Q: What surface does this nanobody cover on its target, a polymerase nucleotidyl transferase domain-containing protein from Candidatus Doudnabacteria?

Target: MLTLEEIKKRAIPILKKNDVEFAGIFGSYARGEAGPDSDVDLIVRFGKSANEKSLLDIIHLENELTDAFGTKTDLATEDELHPMIKPQVEKDLVPIYGKR

Starting nanobody: QVQLVESGGGLVQPGGSLRLSCAASGSIFADYPKGWYRQAPGKQRELVAHIGSLGFTLYADSVKGRFTISRDNAKNTVYLQMNSLKPEDTAVYYCNEPAGYTFRPIRNAGENPGSWGQGTQVTVSS

A model of the two together, with the target as the first chain:
């Protein structure tokens, strides 16, 4: 099971390559509750190429991150967060890349 | 709790255009994400286009550049403008409000338990 520092280290080159301006970990990894089967929950904000992304671009990014972490990675942007859970996600969020 | 009603389907020749509408009611948030999916006979339901709460849009690669998703929050309606239609676009088109918070339910319709409309048929044939 990776530490948050190792997740950050492995993610940064992938995030830069994909025009990510900000990324943060949430969920069990952010709360220190992750087990061997826990997914990495990652919020990203894309830069200027955001509206040029296709579904395959998102799948490719998730796969690259999953391969780098050795465990499944679930991506989100703030656009996808349900408003009922958004305040808790924002409280838990551990920034790993870029400026929030 | 959310009710979704699609309209605008029909028969059109290759190269033609259609505009689909999805009227939503009962949604707590008018700007909550919506998506268009399609299912051809014998195929799995697949994402066509997605629009997020802050304006992020995502398209299937097969439709990118030809289809445009948009939203009118005052009318609680999401649109799909379909241009340069091809026979392979023939399908039942569904509107969806996802129940999840990551891209997983959005990219995998089979894992998307959110609200679905009844669908509208689009047939592209010469």
């Amino acid at each position: 099971m990776l530490t948050l520092e190792e997740i950050k280290k492995r993610a940064i080159p992938i995030l830069k390559k994909n025009d990510v301006e900000f990324a943060g970990i949430f969920g069990s990894y952010a709360r220190g509750e992750a087990g061997p089967d826990s997914d990495v929950d990652l919020i990203v904000r894309f830069g200027k190429s955001a509206n040029e992304k296709s579904l395959l671009d998102i799948i490719h990014l998730e796969n690259e991150l999953t391969d780098a972490f050795g465990t499944k990675t679930d991506l989100a942007t703030e656009d996808e967060l349900h408003p009922m859970i958004k305040p808790q996600v924002e409280k838990d969020l551990v920034p790993i890349y870029g400026k929030r | 709790q959310v009710q979704l009603v699609e309209s605008g389907g029909g028969l059109v020749q290759p190269g033609g255009s259609l505009r689909l509408s999805c009227a939503a009611s009962g949604s707590i948030f008018a700007d909550y994400p919506k998506g268009w999916y399609r299912q051809a006979p014998g195929k799995q339901r697949e994402l066509v286009a997605h629009i997020g709460s802050l304006g992020f849009t995502l398209y299937a690669d097969s439709v990118k550049g030809r289809f445009t998703i948009s939203r009118d929050n005052a009318k609680n309606t999401v649109y799909l403008q379909m241009n340069s239609l091809k026979p392979e676009d023939t399908a039942v088109y569904y509107c969806n409000e996802p129940a999840g918070y990551t891209f997983r339910p959005i990219r995998n319709a089979g894992e998307n338990p959110g609200s679905w409309g009844q669908g509208t048929q689009v047939t592209v044939s010469s």

A: It covers the target's helical region around Leu55, the strand at Asp74 to Ala76, and the stretch from acidic Asp79 and Glu80 to Pro83. Numbering is sequential along each chain, with no antibody scheme. All structures and outcomes here are computed, not measured.

Q: What about serine in place of Thr57 and alanine in place of Tyr59, in the binder's CDR2? The originals make backbone hydrogen bonds with target Asn51 and Leu55.

A: The mutant ranks far lower than the parent sequence, the best design so far, and has no reliable pose. Backbone bonds need no particular side chain, so those contacts don't explain it.

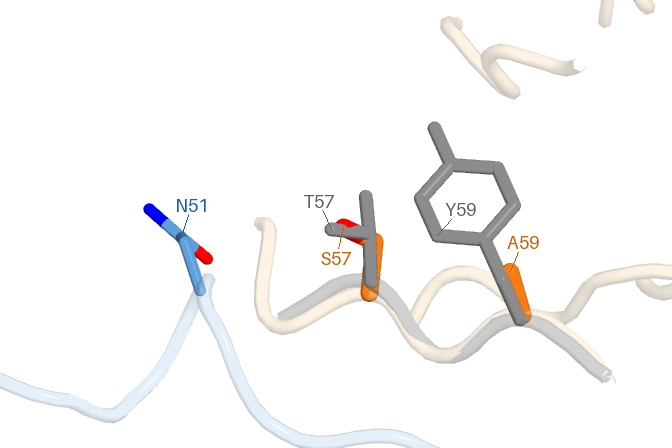
Ser57 and Ala59 near target Asn51, with old side chains gray, new ones orange and target residues blue. Only one of the repeated predictions is pictured each time, with dashes for its possible hydrogen bonds; the description keeps to bonds found in a majority of the models.

Q: And phenylalanine in place of Tyr32, with threonine in place of Leu58? Tyr32, in CDR1, rests on target His82 and Pro83; Leu58, in CDR2, on Lys53, Ser54, Leu55 and Ile58.

A: The predicted effect is strongly negative, leaving the placement uncertain. Threonine may be too small and polar for leucine's patch.

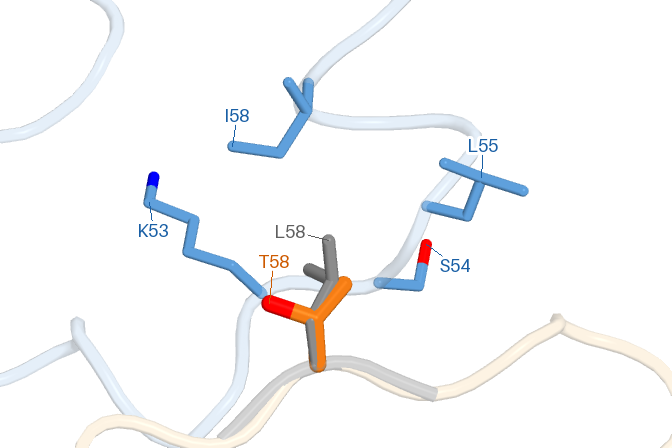
Thr58, overlaid on the parent's pose, with target Lys53, Ser54, Leu55 and Ile58.

Q: What of glutamate in place of Tyr32 and lysine in place of Arg107, the CDR3 residue salt-bridged to target Glu62?

A: The modelled interface deteriorates sharply, and no dependable pose emerges. Lysine keeps the charge, but glutamate may suit the target's proline poorly.

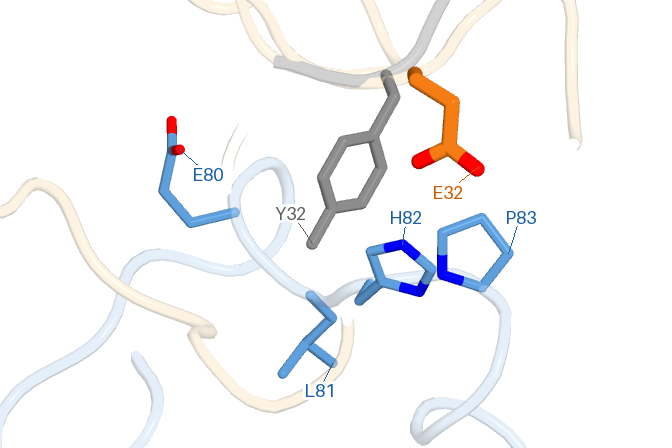
Glu32 with target Glu80, Leu81, His82 and Pro83.

Q: Tryptophan in place of Phe29, which touches target Pro83 from CDR1, and histidine in place of Tyr59?

A: This ranks far lower. Without a trustworthy pose, neither ring can be singled out.

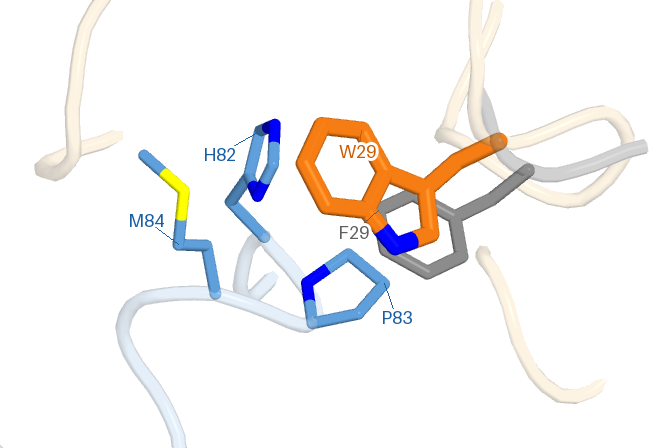
Trp29 with target His82, Pro83 and Met84.

Q: Asparagine in place of Phe56 and isoleucine in place of Thr57? Phe56, in CDR2, lies against target Phe46 and Asp79.

A: The predicted effect is very negative, with the docking unresolved. Losing hydrophobic character at 56 may contribute.

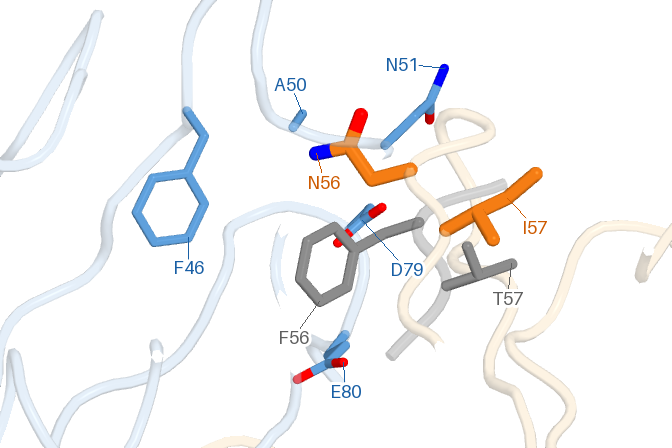
Asn56 and Ile57 with target Phe46, Asn51 and Asp79.

Q: Isoleucine in place of Leu54, arginine in place of Thr57 and phenylalanine in place of Leu58? Leu54, also in CDR2, touches target Asp79 and bonds to it through its backbone.

A: The mutant ranks far lower and finds no convincing pose. Phenylalanine might fit leucine's spot badly, but three changes obscure the cause.

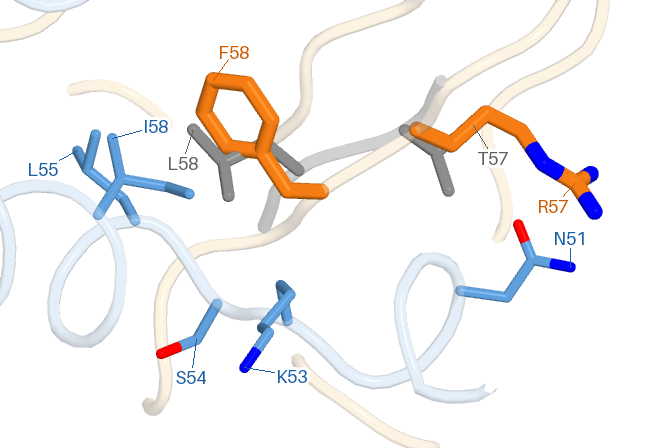
Arg57 and Phe58 with target Asn51, Leu55 and Ile58.

Q: Asparagine in place of Gly55, isoleucine in place of Thr102 and asparagine in place of Arg107? Gly55's backbone bonds to target Asp79, and Thr102, in CDR3, lies along Asp74 to Ala76.

A: The modelled interface deteriorates. Asn55 only grazes Asp79, Ile102 shifts to target Phe26 and Leu81, and Asn107 has no lasting contact. Binder Phe103 loses its backbone bond to target Leu75, suggesting that CDR3 slips along the strand.

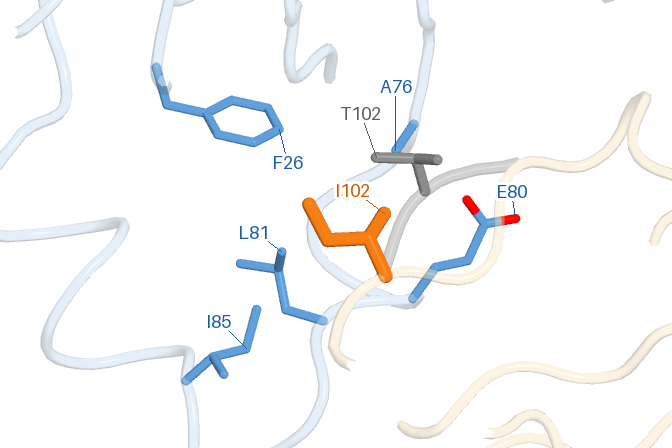
Ile102 with target Phe26 and Leu81, the old binder overlaid on the new pose.

Q: Arginine in place of Tyr32, tyrosine in place of Leu58 and lysine in place of Ile106, which touches target Glu80 from CDR3?

A: It ranks far lower, with no credible pose. Added positive charge apparently cannot offset replacing three packing side chains.

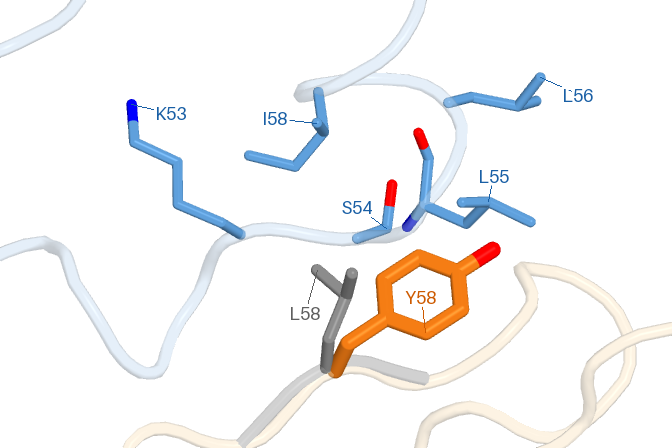
Tyr58, overlaid on the parent's pose, with target Lys53 to Leu56 and Ile58.

Q: Arginine in place of Thr57 and phenylalanine in place of Tyr101? Tyr101, in CDR3, sits against target Phe26, Leu81 and Ile85.

A: The modelled interface improves, and this becomes the parent sequence. Phe101 keeps those contacts and adds Glu80, while Arg57 only brushes target Ala50, Asn51 and Lys53. A ring without a hydroxyl plausibly suits the greasy patch, though either change could be responsible.

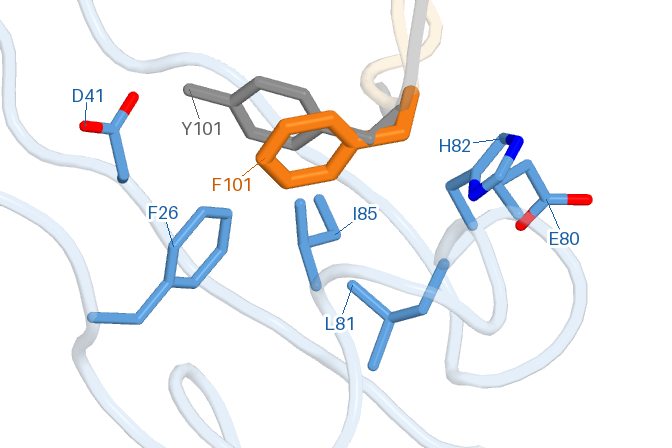
Phe101 with target Phe26, Glu80, Leu81 and Ile85.

Q: Asparagine in place of Ser53, a CDR2 residue hydrogen-bonded to target Asp79, and valine in place of Leu58?

A: The predicted effect is negative. Asn53 keeps backbone bonds to Asp79 but no longer packs there, and Val58 reaches only target Leu55, probably being too short.

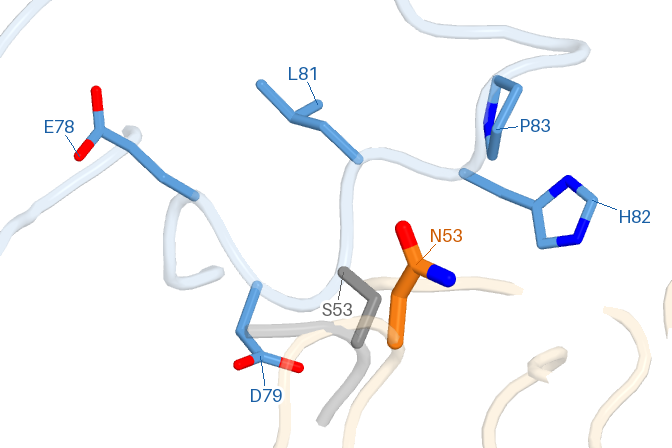
Asn53 with target Glu78, Asp79 and Leu81.

Q: Isoleucine in place of Phe56 and tyrosine in place of Thr102? Phe56 now also touches target Thr77, and Thr102 touches Asp74 and Leu75.

A: The mutant ranks far lower and cannot be placed reliably. Tyrosine may be too bulky beside the strand.

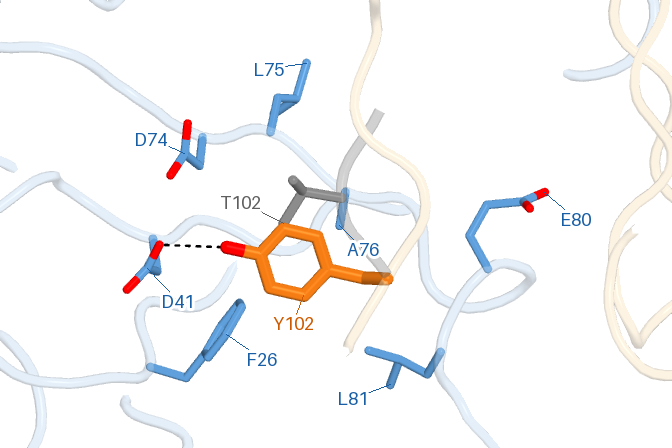
Tyr102 with target Asp74, Leu75 and Ala76.

Q: Tyrosine in place of Phe56, with threonine in place of Arg57, restoring that starting residue?

A: The modelled interface deteriorates greatly. Tyr56 trades target Phe46 and Thr77 for Ala50 and Asn51, and Thr57 holds no stable contact. The hydroxyl may displace the ring, but the reversion could matter too.

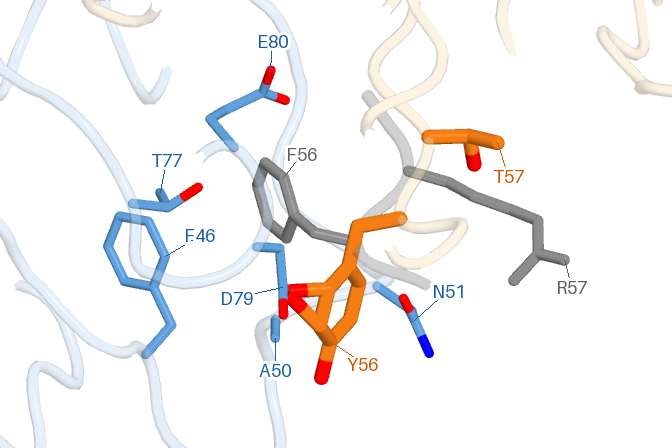
Tyr56 and Thr57 with target Phe46, Ala50, Asn51 and Asp79.

Q: Within CDR3, glycine in place of Ala99, alanine in place of Pro105 and tyrosine in place of Arg107? The first two make no lasting contact; Arg107 now touches target Leu55 and Ile59 besides bridging to Glu62.

A: This ranks far higher and becomes the parent sequence. Tyr107 lies against all three and hydrogen-bonds to Glu62, so it seems suited to a hydrophobic patch with an acidic edge. Gly99 and Ala105 stay off the target but may help by reshaping the loop.

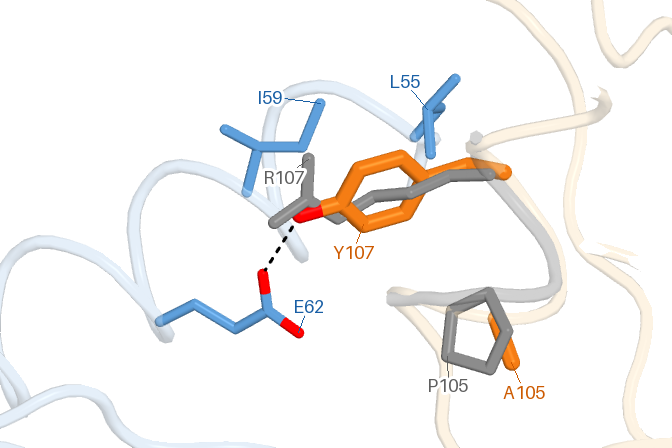
Tyr107 and Ala105 with target Leu55, Ile59 and Glu62.

Q: Valine in place of Leu54, serine in place of Leu58 and methionine in place of Ile106?

A: The predicted effect is strongly negative. Val54 and Met106 preserve the contacts with target Asp79 and Glu80, but Ser58 retains only Leu55, making lost packing there the likeliest cause.

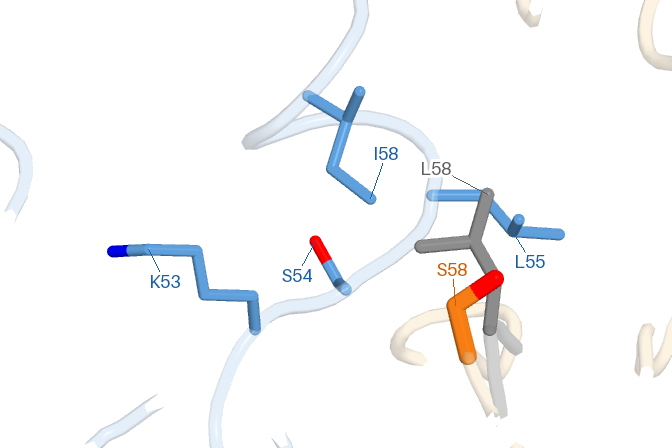
Ser58 with target Lys53, Ser54, Leu55 and Ile58.

Q: Arginine in place of Tyr59 and phenylalanine in place of Arg104? Arg104, in CDR3, salt-bridges to target Glu62 and Asp74 and bonds to Thr73's backbone, close to Lys72.

A: The modelled interface deteriorates markedly. Arg59 keeps the backbone bond to target Leu55, but Phe104 touches only Lys72. Leaving two acids without their partner probably costs most.

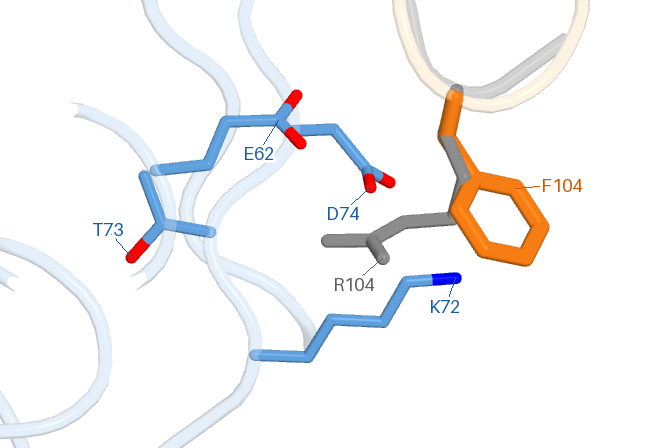
Phe104 with target Glu62, Lys72, Thr73 and Asp74.

Q: Lysine in place of Ser53, threonine in place of Tyr59 and tyrosine in place of Phe103? Phe103, in CDR3, lies against target Ile58 and Leu75 to Thr77.

A: The mutant ranks lower. All three largely keep their contacts, and Lys53 adds a bond to target Leu81, so local contacts explain little. Elsewhere, CDR1 loses target Pro83 and framework Leu47 loses Leu55.

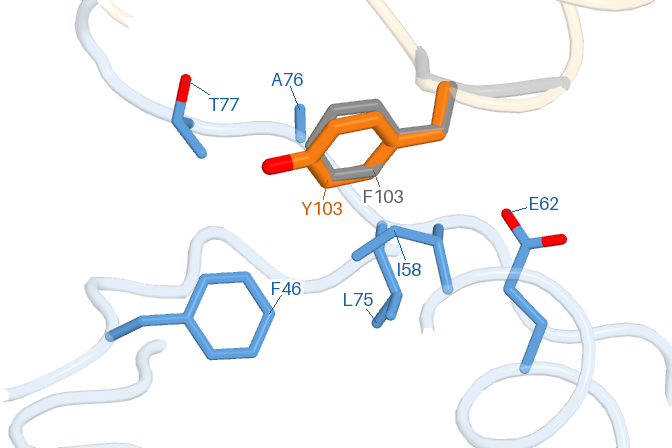
Tyr103 with target Ile58, Leu75, Ala76 and Thr77.

Q: Leucine in place of Ser53 and valine in place of Phe56, both bonded to target Asp79?

A: The predicted effect is about neutral, and the parent sequence stays. Both keep backbone bonds to Asp79 and pack against it, perhaps offsetting the lost contact with target Phe46.

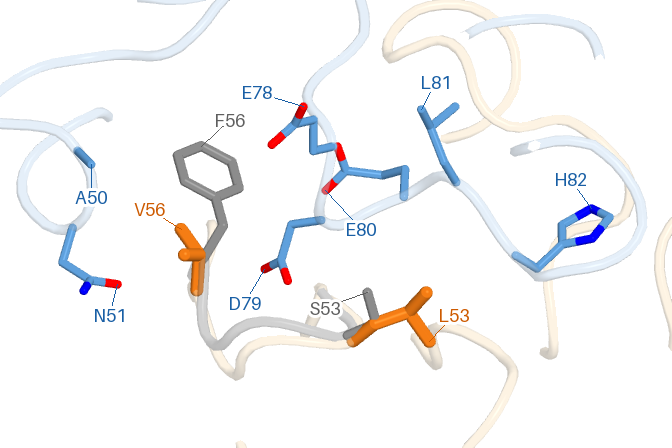
Leu53 and Val56 with target Glu78, Asp79 and Glu80.

Q: Asparagine in place of Ile28 in CDR1 and aspartate in place of Gly110 in CDR3? Neither original consistently touches the target.

A: The mutant ranks higher and becomes the parent sequence. The new residues also stay off the target, while binder Asp31 takes over from Phe29 against target Pro83. The contacts offer no clear reason for the gain.

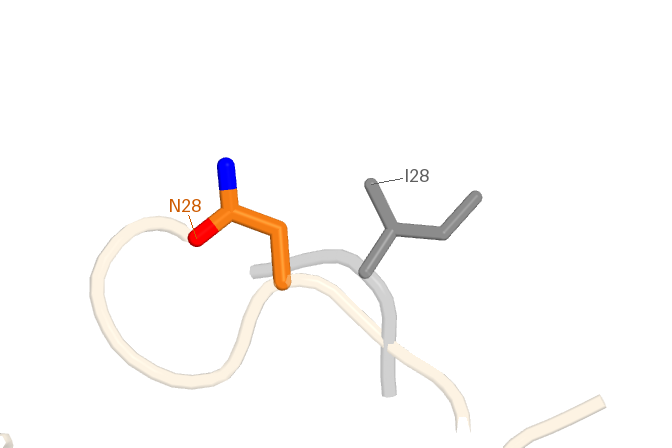
Asn28, with no target residue close enough to draw.

Q: Which design is best overall?

A: That last mutant, which ranks far higher than the start and has a confidently modelled interface. It carries Asn28, Arg57, Gly99, Phe101, Ala105, Tyr107 and Asp110.

Final nanobody: QVQLVESGGGLVQPGGSLRLSCAASGSNFADYPKGWYRQAPGKQRELVAHIGSLGFRLYADSVKGRFTISRDNAKNTVYLQMNSLKPEDTAVYYCNEPGGFTFRAIYNADENPGSWGQGTQVTVSS

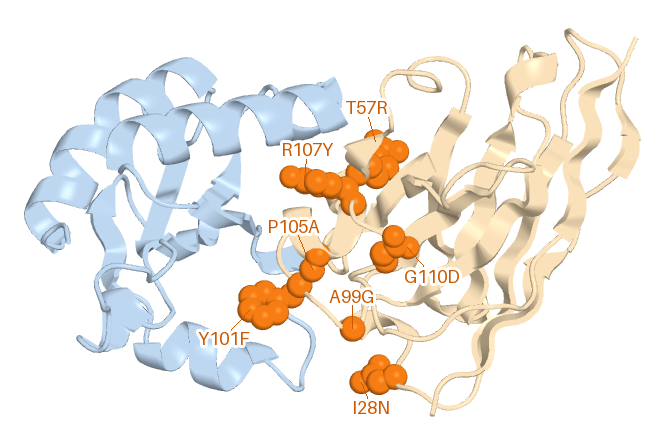
The whole final complex, with the target pale blue, the binder pale orange and side chains that differ from the start as orange spheres.

Q: What does this target want from a binder?

A: The predictions favor hydrophobic packing held in place by backbone bonds. In CDR3, that means Phe101 against target Phe26, Leu81 and Ile85, Phe103 along the strand, positively charged Arg104 between target Glu62 and Asp74, and Tyr107 spanning Leu55, Ile59 and Glu62. In CDR2, they favor backbone bonds from positions 53 to 56 to target Asp79, a hydrophobic side chain at 56, though not necessarily a ring, and leucine at 58.

They disfavor smaller or aromatic residues at 58, larger ones at 102, removing Arg104's charge, and replacing Tyr32 or Tyr59. Every mutant combines changes, so these preferences for single positions remain inferences.